The target was a putative calmodulin from Entamoeba, a member of a family of calcium-sensing proteins. The site combined a hydrophobic surface, including F86, F89, M105, M106, L121 and F138, with acidic residues such as D45, E117, E120 and D124.

Target sequence: MSSLTEEQKKKFKATFKHYDKDKDGQITFEELGQILRGMGRNTTDVEIYQMQQIHGSDKLDEATYLALLAQKLQEPDSVEEIQKAFDTFFGPGKTTITVDEFKAMMMEFGERVSEDEADELVKDIGLNKEGCIDIKRFIDHVFESK

The starting binder was a 69-residue minibinder with two helices against this site: SKKKKKKKKKYKRLLKIIKKSYNRAMKEFLKTEKELKENPSEETKKKLEKLLAYAELLEYLYIFIAKKL

Modelled complex:
């Protein structure tokens, strides 16, 4: 029933001690993010920020760290999180976005993307029959092994 | 390949643009978070949610592009 084996606990405890440079029995949520990504997950800094807000502190002890790792290892990598982000930003129920919507998102707070750069990226993401980006296909690409 | 080198240059610039957009979005998020603490409102809360979603979408786009390099 435990989500972590004794061998996993040993490994994760060693990792915790490696990151606990101050020897104060705590690591930061930023370090938790590094550990999760080092395990091959697509954990975002936004996801780590949200975990930190639920926890209520910017640091966590070994017991909390092990509990969070056990929880995250049982979850599929963040497909639902990507879908939720699309729903929040573009509105619920969208399955596609236009190329113009995609470009506008990329440039909302930043420098202009050249047409050539946008075309290359869109080509790799792929367009559906209507010439739109399929959100599910984008998510699938994020989780593809390279 | 010459074609592969051109694509990598485009993607490296895209990563820089995305990182700048992310940093600016998070800066606006922190400003808006302070605003919400001072003057709670549903409008400000919705703005925070959209900013955080935007920042997270940019991170996933960053991951996609980085995997192509």
């Amino acid at each position: 029933m435990s989500s972590l084996t004794e061998e996993q606990k040993k490994k994760f405890k060693a990792t915790f001690k490696h990151y606990d440079k101050d020897k104060d029995g705590q690591i930061t949520f930023e370090e938790l993010g590094q550990i999760l990504r080092g395990m091959g997950r697509n954990t975002t800094d936004v996801e780590i920020y949200q975990m930190q807000q639920i926890h209520g502190s910017d640091k966590l002890d070994e017991a909390t760290y092990l509990a969070l790792l056990a929880q995250k290892l049982q979850e599929p990598d963040s497909v639902e999180e990507i879908q939720k982000a699309f729903d929040t930003f573009f509105g619920p129920g969208k399955t596609t976005i236009t190329v113009d919507e995609f470009k506008a998102m990329m440039m909302e707070f930043g420098e202009r993307v050249s047409e050539d750069e946008a075309d290359e990226l869109v080509k790799d993401i792929g367009l559906n029959k209507e010439g739109c980006i399929d959100i599910k296909r984008f998510i699938d690409h994020v989780f593809e092994s390279k | 390949s010459k074609k592969k080198k051109k694509k990598k240059k485009k993607y490296k610039r895209l990563l820089k643009i995305i990182k700048k957009s992310y940093n600016r979005a998070m800066k606006e998020f922190l400003k808006t978070e302070k605003e919400l603490k001072e003057n709670p409102s549903e409008e400000t809360k919705k703005k925070l949610e959209k900013l955080l979603a935007y920042a997270e979408l940019l991170e996933y786009l960053y991951i996609f592009i980085a995997k192509k390099l």

No lab measurements were made: all structures were predicted, and each effect was judged from the computed interface. Every candidate was built on the best design so far, the incumbent, and compared with it. Edits refer to binder residues.

## Candidate 1

I63T left the modelled interaction about as strong as before. In the binder's second helix, I63 had rested against the target's N42, which the smaller, more polar threonine only grazed. That contact apparently mattered little, and the starting design remained the incumbent.

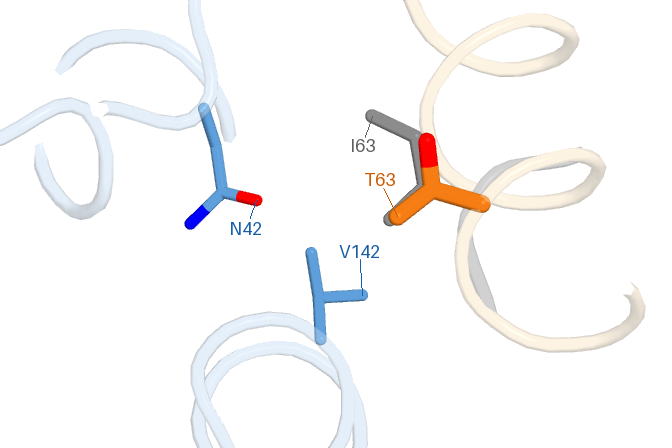
I63T near target N42 and V142, with the old side chain gray, the new one orange and target residues blue. Here and below, any dashes link polar atoms that lie close in one sampled model; the text goes by what most predictions agree on, which may be fewer bonds.

## Candidate 2

A53F/Y60M brought a large predicted loss and was dropped. In the second helix, A53 had sat against target A85 and T88, whereas phenylalanine reached in toward F86, F89, F90 and M105. Methionine at 60 kept the tyrosine's contacts with target I82 and V142, left T44 and picked up F86 and F138. The binder also moved on the target. The new ring may have wedged it out of position, though either edit could have been responsible.

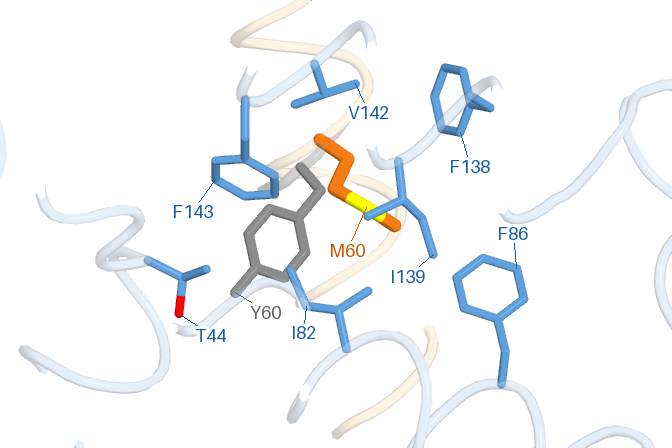
Y60M among target T44, I82, F86, F138 and V142.

## Candidate 3

Y54I scored level with the incumbent and was not kept. Isoleucine in this second-helix position touched the same target residues as tyrosine (F89, M105, E108 and F109) but could not hydrogen-bond to the M105 backbone. Neither the ring nor that bond seemed essential.

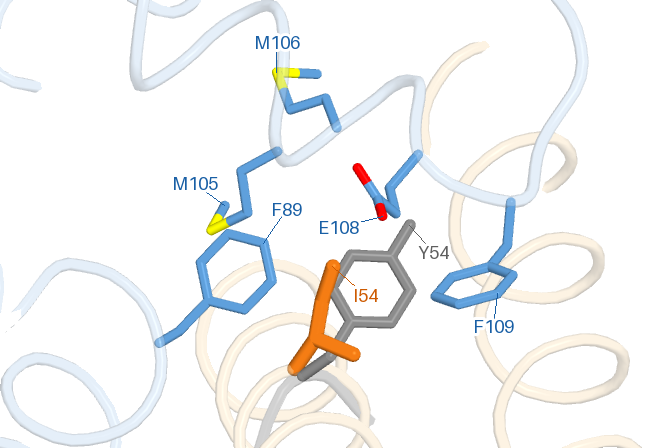
Y54I beside target F89, M105, E108 and F109.

## Candidate 4

With L14V/F64H, predicted affinity fell, and the incumbent stood. In the first helix, the shorter valine still met target V113 and E117 but no longer reached L121. In the second, F64 had nestled among target L121, D124, I125, F138 and H141, while the more polar histidine touched only H141. Thinner hydrophobic contact was a plausible cause, although the two edits were not separated.

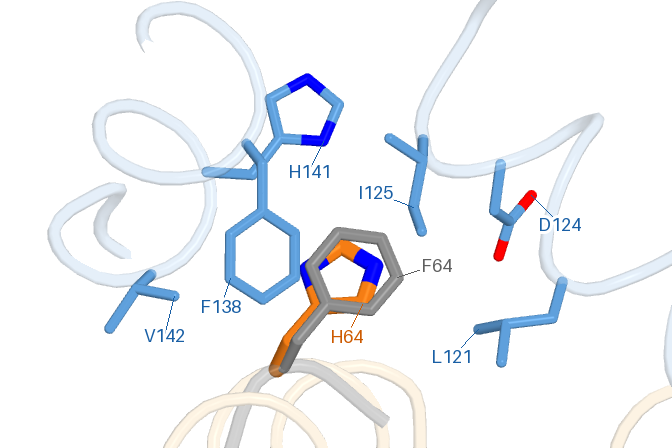
F64H with target L121, D124, I125, F138 and H141.

## Candidate 5

K7W made the modelled interaction weaker and was discarded. Early in the first helix, K7 had lain along target E120 and formed a salt bridge with D124. Tryptophan offered just a hydrogen bond to D124, and the binder's nearby K10 and Y11 also lost contacts with the acidic patch. A bulky, largely nonpolar ring may have disturbed how this end of the helix sat.

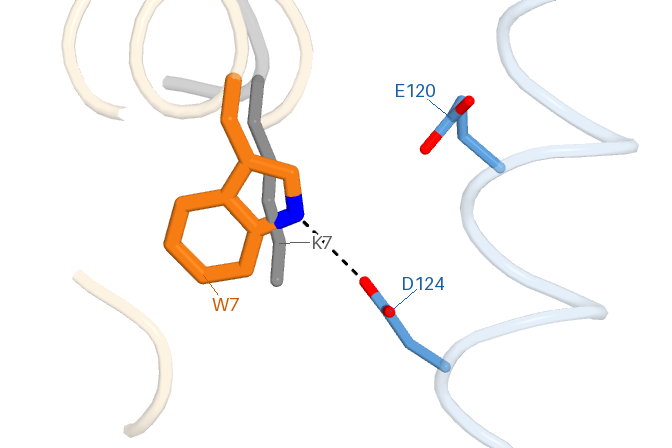
K7W next to target E120 and D124.

## Candidate 6

Y11F/K67E produced no clear predicted change and was not adopted. Phenylalanine in the first helix stayed against target E120 and L121 but lacked the hydroxyl that had bonded to D124. Near the binder's C-terminus, glutamate traded K67's hydrogen bonds with target V142, E144 and K146 for one with S145. These polar links appeared replaceable, at least in combination.

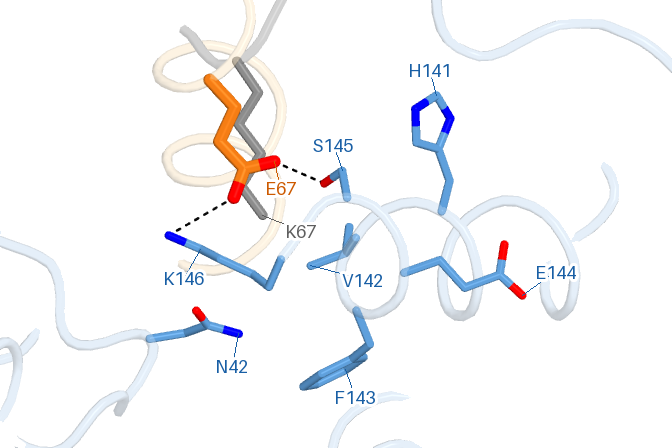
K67E near target V142, E144, S145 and K146.

## Candidate 7

R13F/F64M scored below the incumbent and was set aside. Phenylalanine at 13, in the first helix, still touched target E117 but gave up the arginine's salt bridge. Methionine at 64 retained target I125, F138 and H141 while losing L121 and D124. Both replacements of F64 had now accompanied a predicted loss, suggesting that its broad ring filled the pocket better, but each had come with a second edit.

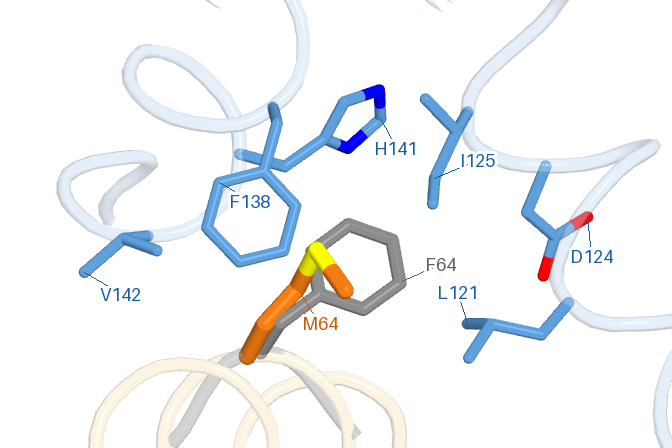
F64M with target L121, D124, I125, F138 and H141.

## Candidate 8

Predicted affinity held steady with K7Q/E28R, so the incumbent stayed. Glutamine replaced the salt bridge at 7 with hydrogen bonds to target E120 and D124. Farther along the first helix, arginine leaned on target F109 as glutamate had, despite the opposite charge. The result suggested that a neutral, polar side chain could stand in for K7.

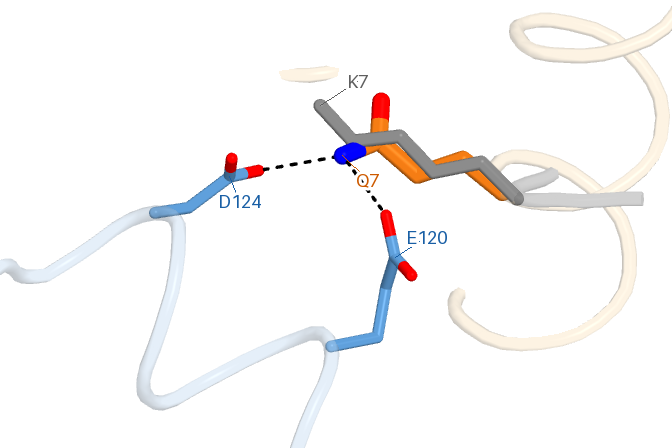
K7Q beside target E120 and D124.

## Candidate 9

F29I/L57Q scored far below the incumbent and was not carried forward. Isoleucine preserved the first helix's contact with target Y49. In the middle of the second helix, glutamine kept the leucine's target neighbours, A85, F86, F89 and M105, and added a hydrogen bond to the A85 backbone. Burying an amide among nonpolar groups costs it its bonds to water, which made L57Q the likelier culprit, though it was not tested alone.

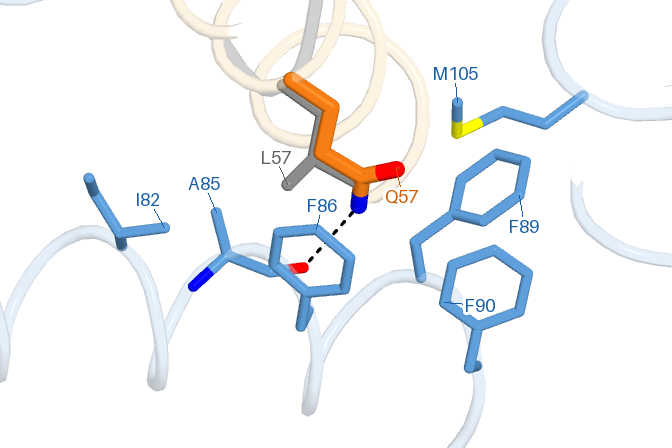
L57Q surrounded by target A85, F86, F89 and M105.

## Candidate 10

K7E/F29M gave neither a predicted gain nor a loss, and the incumbent was retained. Methionine maintained the contact with target Y49. Glutamate at 7 made no lasting contact with the target, but the binder's K10 formed a salt bridge with D124, and its R13 one with E120. Neighbouring positive charges apparently covered for K7, so the lost charge alone probably did not explain the tryptophan result.

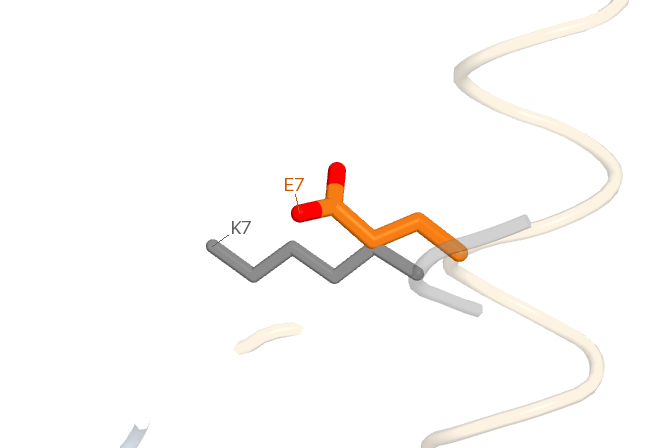
K7E, with the old binder overlaid on the new pose and no target residue near enough to draw.

## Candidate 11

E59D made the modelled interaction stronger and became the incumbent. Like glutamate, the second-helix aspartate touched target T44 and D45, hydrogen-bonded to the backbone of D45 and V46, and sat near the like charge of D45. Elsewhere, binder Y22, M26 and K67 gained contacts with target D45, Y49 and N42, respectively, while E33 lost its bond to Y49. The shorter side chain may have seated this region better, but its own contacts did not explain the gain.

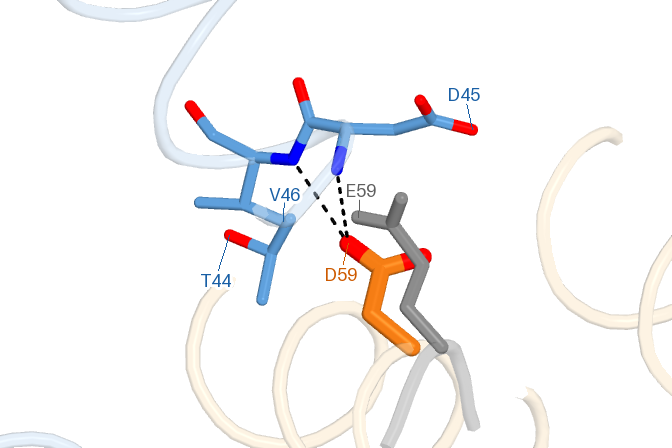
E59D against target T44, D45 and V46.

## Candidate 12

With Y54Q/Y62R, predicted affinity rose, and both second-helix edits joined E59D in the incumbent. Glutamine kept the contacts with target F89, M105 and F109 and the bond to the M105 backbone, and added a hydrogen bond to E108. Y62 had made no consistent target contact, whereas arginine formed a salt bridge with D45, perhaps offsetting the nearby negative charge of binder D59. Binder I18 and S21 also engaged target M106. Either edit, or both, could have supplied the gain.

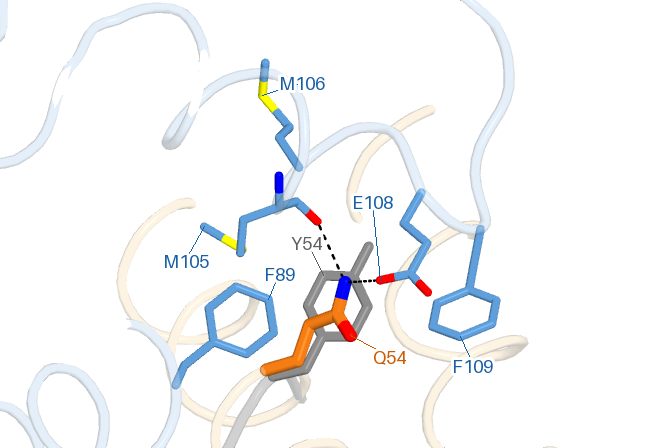
Y54Q with target F89, M105, E108 and F109.

## Candidate 13

E49A/L58P weakened the modelled interaction sharply and was dropped. Position 49 only brushed target T88, with either side chain. L58 had lain against target M105 and M106, but proline touched F109 instead, and binder I18 and S21 lost hold of M106. Proline lacks the backbone NH that a helix relies on, so distortion of the second helix and lost methionine contacts were probable causes, though L58P was not isolated.

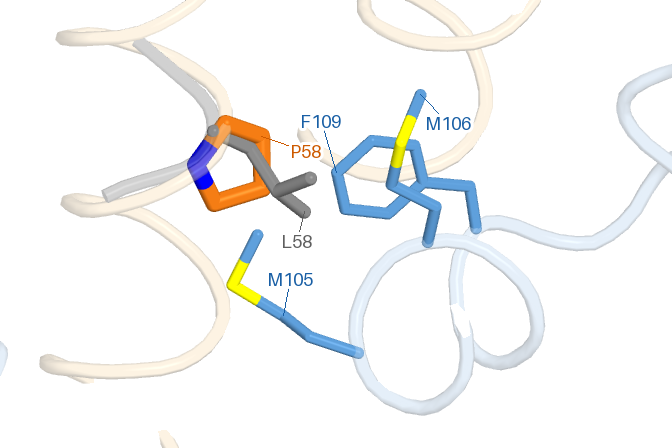
L58P near target M105, M106 and F109.

## Candidate 14

A53S scored about the same as the incumbent and was not kept. Serine remained against target A85 and T88 but lost the alanine's contact with F89. Together with the earlier phenylalanine result, this hinted that small size mattered more here than strict hydrophobicity.

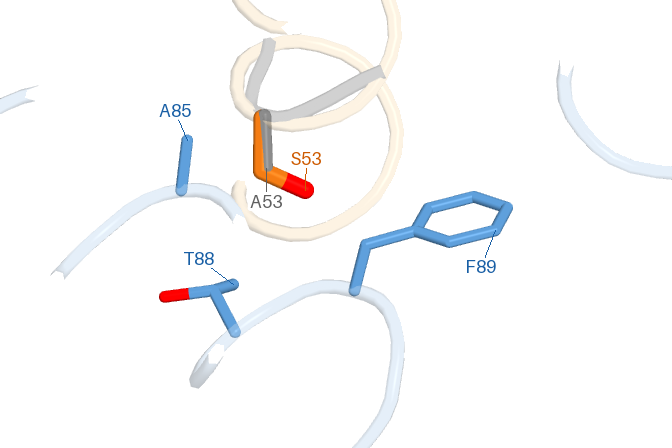
A53S beside target A85, T88 and F89.

## Candidate 15

L57F caused a large predicted loss, leaving the incumbent in place. Leucine had fitted among target A85, F86, F89, F90 and M105. Phenylalanine kept F86 and M105 and reached F102, but lost the others, and binder A53 and Q54 each gave up a contact too. Since polar glutamine had also fared badly here, the pocket seemed to require leucine's shape as well as its nonpolar character.

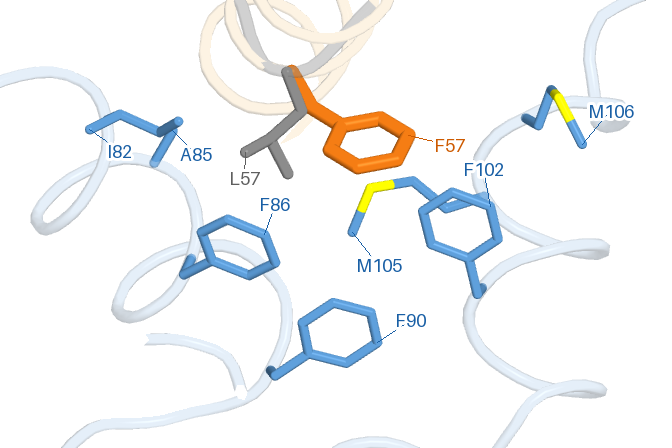
L57F among target A85, F86, F90, F102 and M105.

## Candidate 16

R24A/E56Q left predicted affinity essentially unchanged and was not adopted. Alanine in the first helix still touched target F109 but lost the arginine's hydrogen bond to its backbone. In the second helix, glutamine removed a negative charge near target E81, hydrogen-bonded to T44 and lost contact with A85. The effects may have been small or may have cancelled.

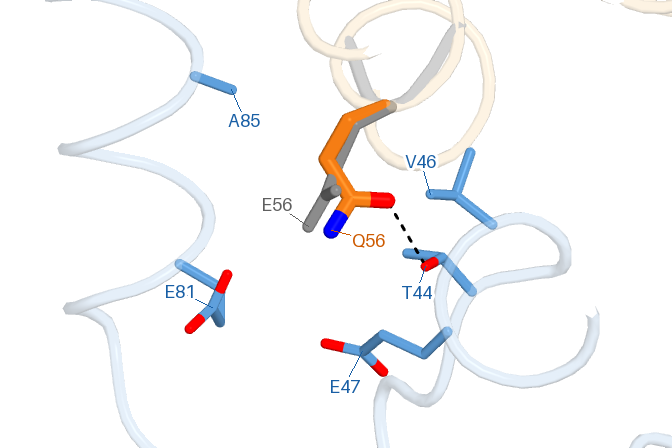
E56Q near target T44, V46, E81 and A85.

## What the predictions favored

The best design overall was candidate 12, carrying Y54Q/E59D/Y62R. It scored above the start, and its interface was predicted with confidence.

Final sequence: SKKKKKKKKKYKRLLKIIKKSYNRAMKEFLKTEKELKENPSEETKKKLEKLLAQAELLDYLRIFIAKKL

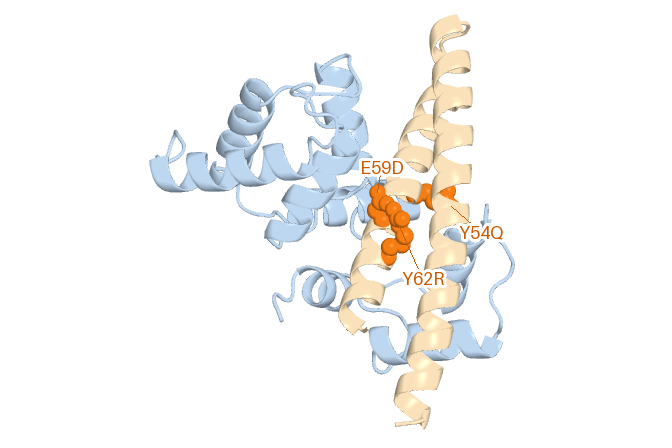
The final complex, with the target pale blue, the binder pale orange and the side chains that differ from the start as orange spheres.

The predictions favored an intact second helix with well-fitted nonpolar side chains. The clearest case was binder L57, against target F86, F89 and M105. Paired edits also supported L58 against the target's methionines, F64 in the L121/I125/F138 pocket and a small residue at 53. Binder Y60 and L61 completed this core, though neither was tested alone.

Around it, the predictions favored aspartate at 59 against the backbone of target D45 and V46, and glutamine at 54 together with arginine at 62, facing target E108 and D45. The first helix's basic residues complemented the acidic stretch from D116 to D124, although position 7 accepted other polar side chains. Binder positions 11, 24, 28, 29, 56, 63 and 67 also tolerated some change.

The changes to avoid, on these predictions, were phenylalanine at 57 and tryptophan at 7. Less certainly, they included a buried amide at 57, bulk at 53, proline within the second helix, and histidine or methionine in place of F64.